Engineer: The target is a Roadblock/LAMTOR2 domain-containing protein from unclassified Nitrososphaerota, possibly just one domain of it.

Target sequence: MTQYVDLKSIESHLLGRGVEFAGIINKQGRIMDNVCKKEINLSKEQMETFFMMNSLNLSMQKDYDDELGAVQYTVTERKNSKVVSIPIPLGSIVLVMDKQARPSLLVKKTLKAIYYVTGLDGKMPGLEITA

Starting minibinder sequence: NEELRKELKEYLLRFVRIARESDSRPVREVKRQVDELLRRAGIKVSFDSIIDPGSDPEKALSKIISSMSDSSVRNFRRFMKAFLEFRNSKR

Predicted structure:
């Protein structure tokens, strides 16, 4: 039986320490759920396109998995923020954080939170997502 | 290989139809990326010329895809497949 990971239920583990937004994107590039401290200043269509492109770019990176290993996460450094993408079996997690935040530490924290809720050790499972 | 090239052609033909009928932001962004992928593959033809009403997209795409390296075809195919899956989800 498949269930959802409800991001609201782990919001306190996702936000804070510079993380302003956390979202989960499915394999098709559609956002499934998100939590944020304040609204991202993007229209609905801009957000849709932003997350679609994130998914498409991660898909292209799979060409190098045999040679370089799978992508663990990516960081896009912007003038005032960092955008972090974390591939997971269900798709990906996107974090938007302030410039001072430490991506490697926050990625580890994020994965631990999701891993704890799903109950799987050392692997990123096919996540069950609760609405 | 020939199966990947056949799939890429099918995906690009489907995208030609989408691009002729839509100017939404996702479609515009993908069109820009398609142009970039063509450029990286050494193709000097723009995607706009392929979707032009007077063109024969199947003939143009067949010629373009036959000239691409296997790695370029594989990468382009992954991109196009992912976009079509996005588009088909929840419409």
């Amino acid at each position: 039986m498949t269930q959802y990971v409800d991001l609201k239920s782990i919001e306190s583990h996702l936000l804070g320490r510079g993380v302003e937004f956390a979202g989960i994107i499915n394999k098709q590039g559609r956002i499934m759920d998100n939590v944020c401290k304040k609204e991202i200043n993007l229209s609905k269509e801009q957000m849709e396109t932003f997350f679609m492109m994130n998914s498409l770019n991660l898909s292209m990176q799979k060409d190098y998995d045999d040679e370089l290993g799978a992508v663990q996460y990516t960081v896009t450094e912007r003038k005032n923020s960092k955008v972090v993408s974390i591939p997971i079996p269900l798709g990906s997690i996107v974090l938007v954080m302030d410039k001072q935040a430490r991506p490697s530490l926050l990625v580890k924290k994020t994965l631990k939170a999701i891993y704890y809720v799903t109950g799987l050790d050392g692997k990123m499972p096919g996540l069950e997502i609760t609405a | 290989n020939e199966e990947l090239r056949k799939e890429l052609k099918e995906y690009l033909l489907r995208f030609v139809r989408i691009a002729r009928e839509s100017d939404s932001r996702p479609v515009r962004e993908v069109k820009r990326q398609v142009d970039e992928l063509l450029r990286r593959a050494g193709i000097k033809v723009s995607f706009d010329s392929i979707i032009d009403p007077g063109s024969d997209p199947e003939k143009a795409l067949s010629k373009i895809i036959s000239s691409m390296s296997d790695s370029s075809v594989r990468n382009f195919r992954r991109f196009m497949k992912a976009f079509l899956e996005f588009r088909n989800s929840k419409r």

Analyst: All structures and binding outcomes here are computed predictions, and none is an experimental measurement.

Engineer: Is the binder's Val30Ile/Glu85Asp variant predicted to bind the target worse?

Analyst: Yes, far worse. In the parent sequence, Val30 on helix 2 rests against the target's Met52, while Glu85 on helix 5 only grazes the target's Gln28. The variant cannot be placed reliably on the target. Isoleucine's extra carbon might crowd the methionine, but either replacement could be responsible.

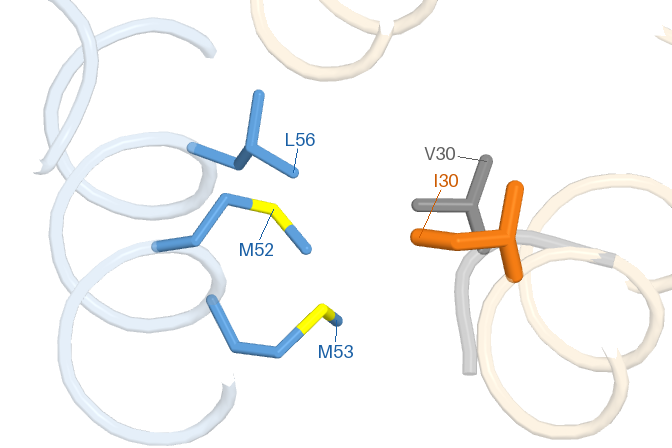
Val30Ile beside the target's Met52, Met53 and Leu56, with the old side chain gray, the new one orange and target residues blue. In every panel, a dashed line is a polar contact in that particular model; a bond that most other predictions lack is treated as absent in the text.

Engineer: Can you tell me whether Glu29Leu/Glu85Lys damages the predicted interface?

Analyst: Yes, binding likely suffers badly. The binder's Glu29, on helix 2, lies against the target's Thr49 and Met53. Leucine removes its charge, and lysine reverses the charge at the peripheral position 85. No dependable binding arrangement emerges, and the two effects cannot be separated.

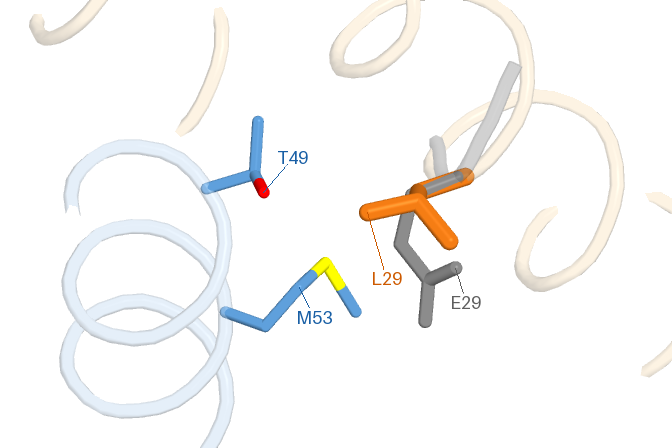
Glu29Leu with the target's Thr49 and Met53.

Engineer: Categorise Phe79Leu/Ser89Gly: is it expected to enhance affinity, reduce it or be neutral?

Analyst: Strongly affinity-reducing, by prediction. The binder's Phe79, on helix 5, covers a hydrophobic patch formed by the target's Met53, Leu56 and Met60. Ser89, in the binder's tail, hydrogen-bonds to the target's Arg30. Losing either the ring or the hydroxyl could explain why this design has no trustworthy docked structure.

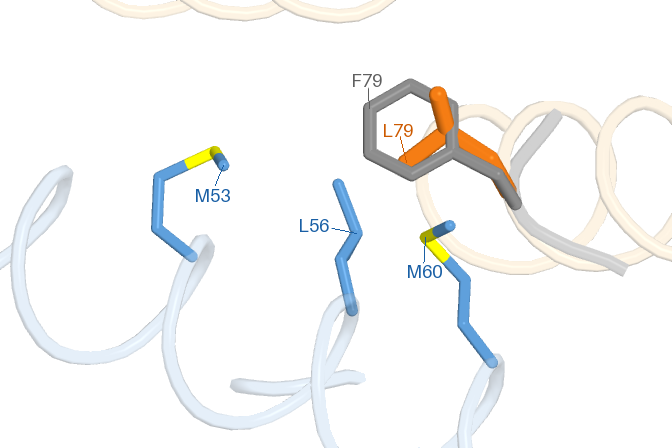
Phe79Leu, laid onto the parent's pose, with the target's Met53, Leu56 and Met60.

Engineer: Quick check on Glu29Tyr: gain, loss or wash?

Analyst: A large predicted loss, with the binder's placement left uncertain. This time position 29 changes alone. Neither leucine nor tyrosine has appeared in a favorable design, so I infer that the spot against the target's Thr49 and Met53 may suit a flexible side chain with a polar tip, despite its partly oily surroundings.

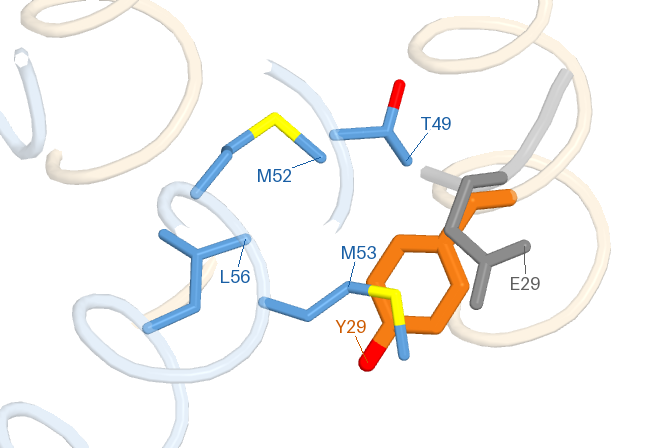
Glu29Tyr with the target's Thr49, Met52, Met53 and Leu56.

Engineer: Is Phe86Gln expected to weaken binding?

Analyst: Yes, severely. The binder's Phe86, on helix 5, sits between the target's loop of Gln28, Gly29 and Arg30 and its helical residues Glu48 and Met52. With glutamine, the complex is no longer predicted with confidence. A flexible amide is probably a poor substitute for a broad, flat ring here.

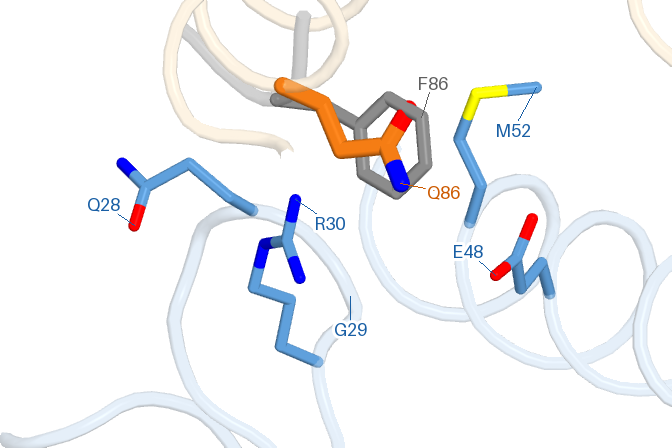
Phe86Gln with the target's Gln28, Gly29, Arg30, Glu48 and Met52.

Engineer: Would Arg78Met harm the modelled interface?

Analyst: Yes, binding likely suffers a great deal. The binder's Arg78, on helix 5, leans on the target's Lys62 and forms a salt bridge with its Asp63. Methionine keeps much of the length but has no charge, and the design finds no convincing position on the target. That suggests the charge pairing matters.

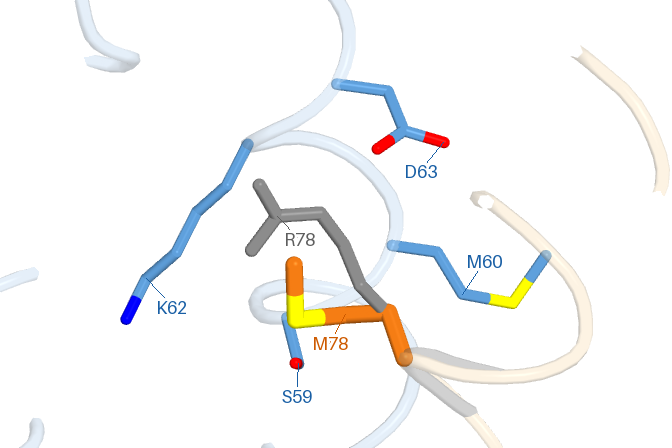
Arg78Met, laid onto the parent's pose, with the target's Ser59, Met60, Lys62 and Asp63.

Engineer: How would you classify Phe86Trp for affinity?

Analyst: Affinity-enhancing in the prediction, so it joins the parent sequence. Tryptophan touches the same target residues as phenylalanine, namely Gln28, Gly29, Arg30, Glu48 and Met52, and keeps the backbone hydrogen bond to Arg30. The larger ring presumably fills the site more fully. Together with the glutamine result, this points to a preference for aromatic surface.

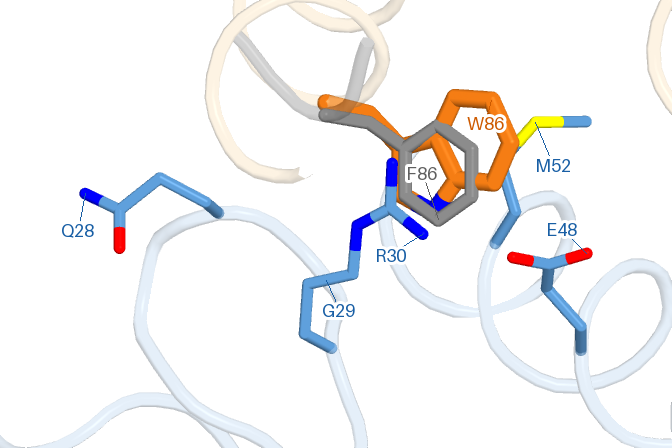
Phe86Trp with the target's Gln28, Gly29, Arg30, Glu48 and Met52.

Engineer: And Val30Lys: gain, loss or wash?

Analyst: A heavy predicted loss. A long, charged side chain replaces the binder's compact contact with the target's Met52, and no reliable complex results. Since the design containing isoleucine also fared badly, the space may be tight as well as hydrophobic.

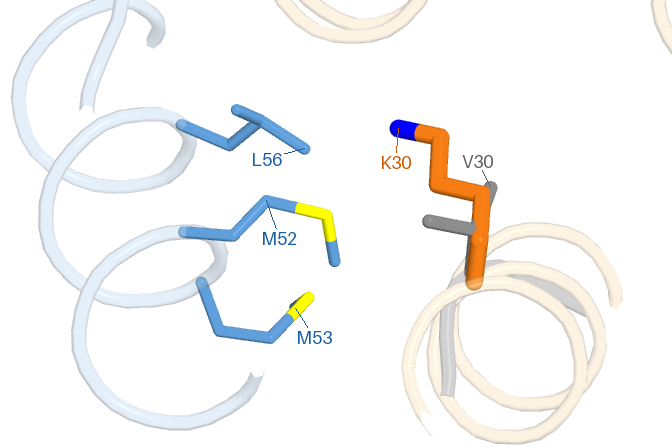
Val30Lys, laid onto the parent's pose, with the target's Met52, Met53 and Leu56.

Engineer: Is the Pro26Ala variant predicted to bind worse?

Analyst: No, about equally, and the parent sequence stays. The binder's Pro26, early in helix 2, touches the target's Glu45 and Met52. Alanine keeps only the Met52 contact, so neither the proline ring nor its contact with Glu45 appears essential.

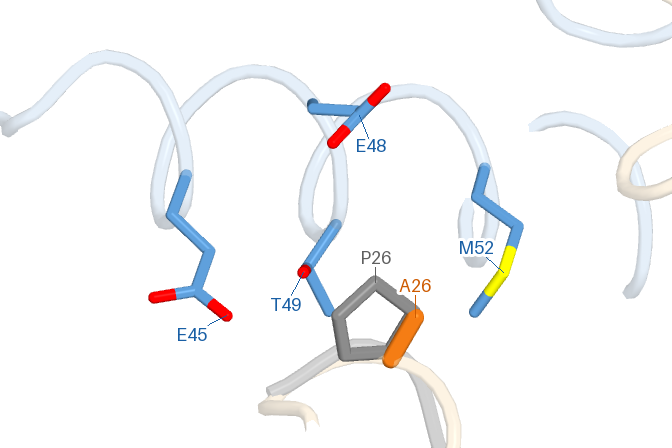
Pro26Ala with the target's Glu45, Glu48, Thr49 and Met52.

Engineer: Does Ala82Gly damage the predicted interface?

Analyst: No, it likely benefits binding, and it is carried forward. The binder's Ala82, on helix 5, rests on the target's Leu56, whereas glycine hardly reaches it. The contacts don't explain the gain, and glycine usually destabilises a helix. Removing the methyl group might let the neighboring side chains settle better, but that is conjecture.

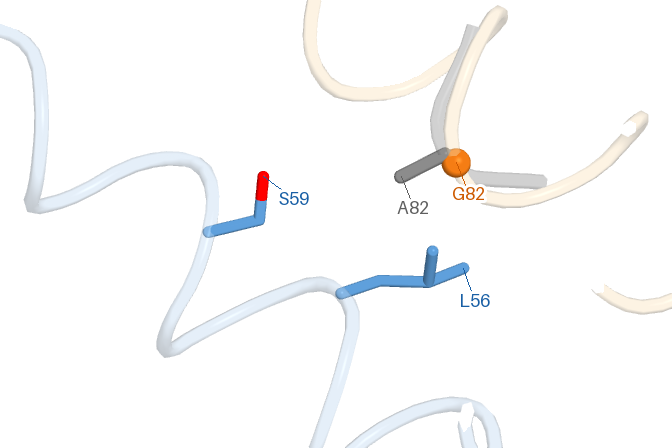
Ala82Gly with the target's Leu56 and Ser59.

Engineer: Which affinity category does Arg25Leu/Lys90Pro fall into?

Analyst: It is predicted to be affinity-enhancing, and both replacements enter the parent sequence. On the binder's helix 2, Leu25 keeps arginine's contacts with the target's Glu45, Gln46 and Thr49, though the backbone hydrogen bond to Glu45 goes.

In the tail, Lys90 lies against the target's Arg30 and forms a salt bridge with its Glu48, while proline only brushes Arg30. The binder's Arg91 takes over that bridge, coming close to the like-charged Arg30, and its Trp86 loses touch with Glu48. With these mixed changes, neither replacement can be given the credit.

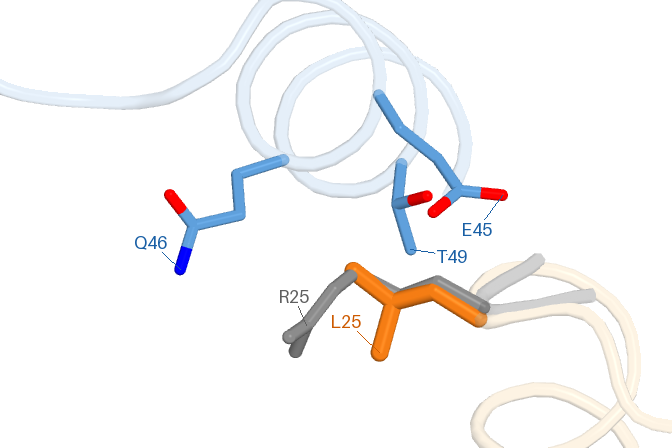
Arg25Leu with the target's Glu45, Gln46 and Thr49.

Engineer: Quick check on Leu25Trp: gain, loss or wash?

Analyst: A predicted wash, so leucine stays. Tryptophan still meets the target's Glu45 and Gln46 and restores the backbone hydrogen bond to Glu45, but gives up Thr49. This position seems to have room for a large side chain without rewarding it.

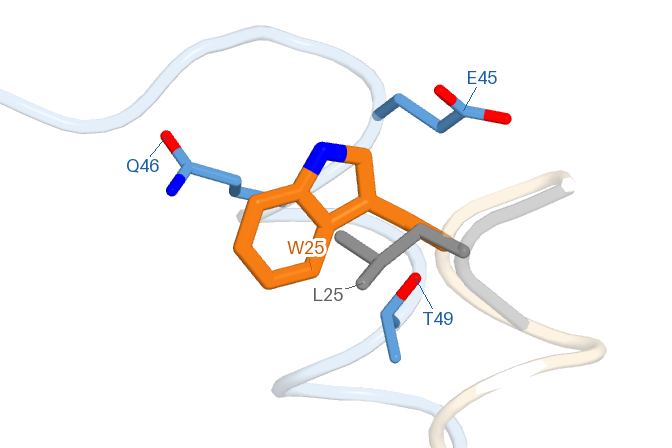
Leu25Trp with the target's Glu45, Gln46 and Thr49.

Engineer: Should I expect Pro26Leu/Phe79Ile to bind worse?

Analyst: Yes, it is predicted to bind far worse, with no credible docking. Leucine adds bulk where proline meets the target's Glu45 and Met52, and isoleucine removes the ring from the target's Met53, Leu56 and Met60. Phe79 is again a suspect, but the tolerance for alanine at position 26 does not show that leucine fits.

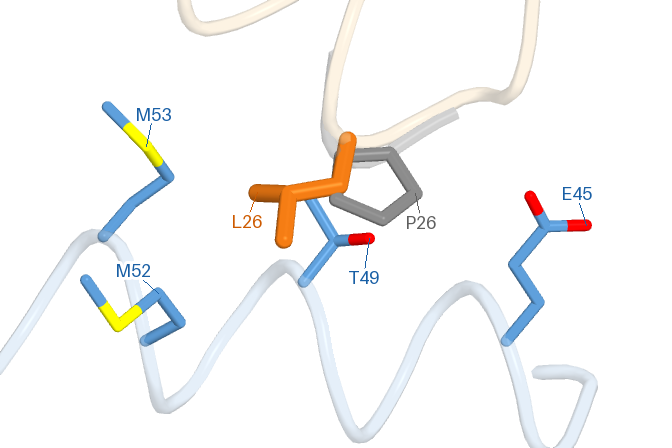
Pro26Leu with the target's Glu45, Thr49, Met52 and Met53.

Engineer: Can you tell me whether Phe83Lys hurts the modelled interface?

Analyst: Yes, binding likely suffers severely. The binder's Phe83, on helix 5, presses against the target's Met52, and with lysine the binding geometry becomes uncertain. As at position 30, a charge is probably costly beside this methionine. Losing the ring might also disturb the binder's own fold.

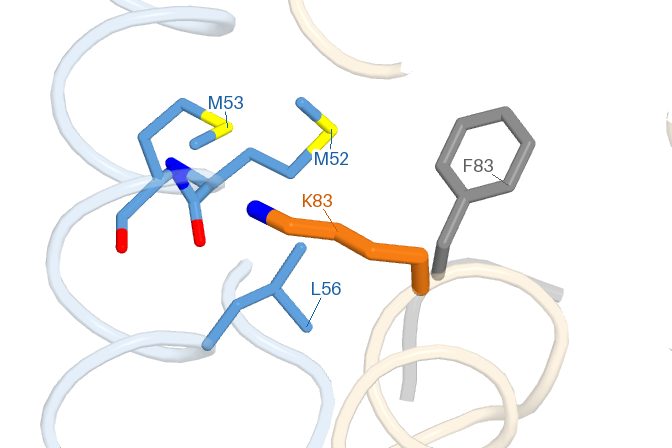
Phe83Lys, laid onto the parent's pose, with the target's Met52, Met53 and Leu56.

Engineer: Categorise Leu25Lys/Phe79Val by its effect on affinity.

Analyst: Affinity-reducing, as modelled. Lys25 keeps the contacts with the target's Glu45, Gln46 and Thr49 and regains the backbone hydrogen bond. Val79 reaches only the target's Met60, losing Met53 and Leu56. Elsewhere, the binder's Gln33 parts from the target's Met53, Arg74 leaves the target's Asp63, and Asn75 loses its hydrogen bond to the target's Met60 backbone.

These losses point toward position 79, though it has not changed alone. Side-chain size cannot be the whole story, since this design falls less far than those with leucine or isoleucine there.

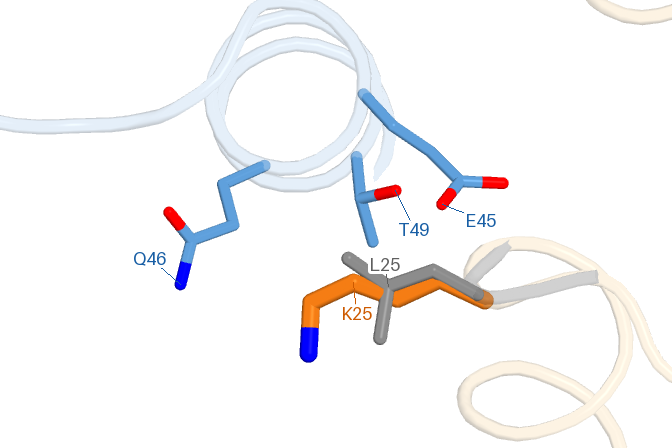
Leu25Lys with the target's Glu45, Gln46 and Thr49.

Engineer: What about Arg91Pro: gain, loss or wash?

Analyst: A computed wash, and it is not kept. At the binder's last residue, proline gives up the salt bridge with the target's Glu48 but also removes the positive charge near the target's Arg30, which it just skims. The binder's Ser89 gains a backbone hydrogen bond to Arg30. These effects may cancel.

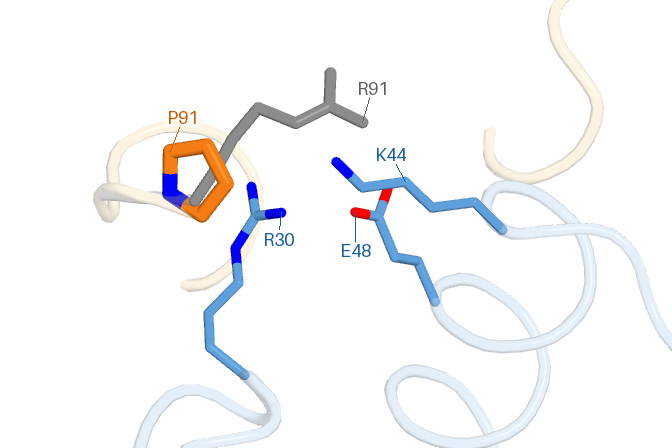
Arg91Pro with the target's Arg30, Lys44 and Glu48.

Engineer: Is the Gln33Met variant predicted to bind less well?

Analyst: No, about equally, so glutamine remains. The binder's Gln33, on helix 2, contacts the target's Met53, and methionine extends that contact to Met60. The chemistry looks well matched, yet the added hydrophobic contact brings no clear advantage.

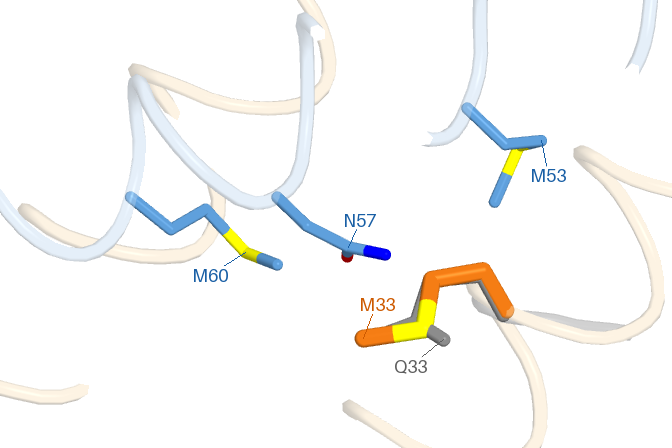
Gln33Met with the target's Met53, Asn57 and Met60.

Engineer: Would Ser24Val damage the predicted interface?

Analyst: No, binding likely holds, and the parent sequence is unchanged. Position 24 lies in the binder's loop just before helix 2. Serine and valine both make only glancing contact with the target's Glu45, so there is probably little to gain or lose.

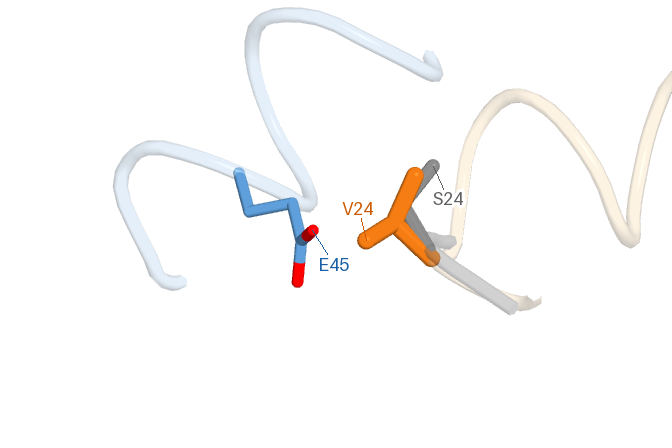
Ser24Val with the target's Glu45.

Engineer: How would you categorise Arg91Met for affinity?

Analyst: Affinity-neutral in the prediction, so arginine stays. Methionine rests against the target's Glu48 without a salt bridge and carries no charge to repel the target's Arg30. As with proline, that bridge seems dispensable, perhaps because attraction and repulsion offset each other.

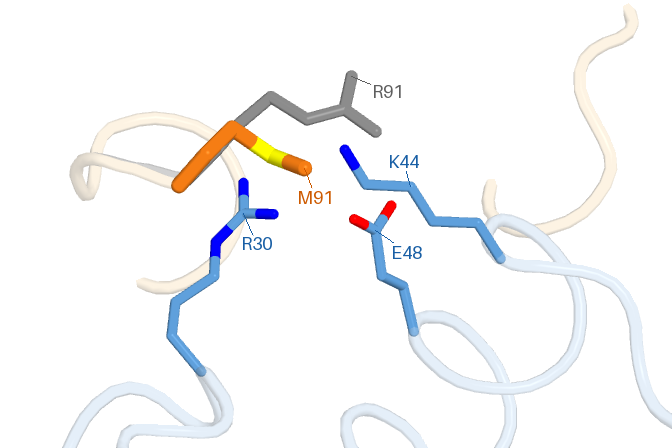
Arg91Met with the target's Arg30, Lys44 and Glu48.

Engineer: Which design comes out best overall?

Analyst: The one carrying Arg25Leu/Ala82Gly/Phe86Trp/Lys90Pro. It is predicted to bind far better than the starting design, and its interface is modelled with confidence.

Final sequence: NEELRKELKEYLLRFVRIARESDSLPVREVKRQVDELLRRAGIKVSFDSIIDPGSDPEKALSKIISSMSDSSVRNFRRFMKGFLEWRNSPR

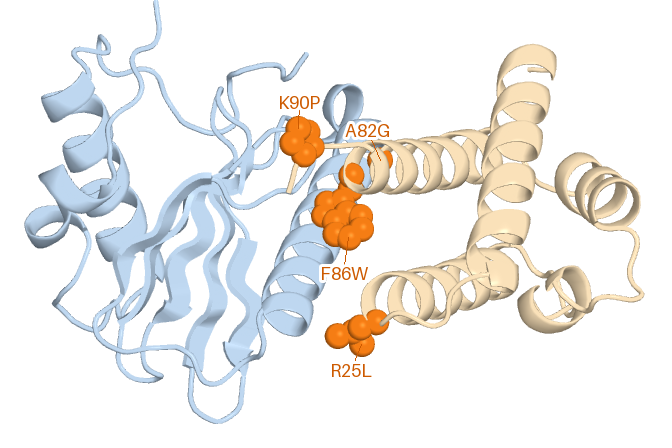
The whole final complex, with the target pale blue, the binder pale orange and the side chains that differ from the start shown as orange spheres.

Engineer: So what does this target want from a binder?

Analyst: The predictions favor close hydrophobic cover of the target's helical strip of Met52, Met53, Leu56 and Met60. The binder supplies it through a compact Val30 and the rings of Phe79 and Phe83, although the evidence for Phe79 comes only from paired replacements. Glycine is preferred to alanine at binder position 82, facing the target's Leu56.

At one end of the strip, the predictions favor a large aromatic at binder position 86, with tryptophan the best of those tried against the target's Gln28 to Arg30 loop. At the other, they favor the binder's positively charged Arg78 paired with the target's Asp63, which also hydrogen-bonds to the binder's Asn75. Glutamate is the best residue seen at binder position 29.

Binder positions 24, 25, 33 and 91 tolerate the single replacements tried, and position 26 accepts alanine. The leucine at 25 and proline at 90 are supported only as a pair. The predictions argue against lysine beside the target's Met52, removing the binder's interface aromatics, neutralising its Arg78 or putting tyrosine at position 29. They also show that an added contact need not make a better design.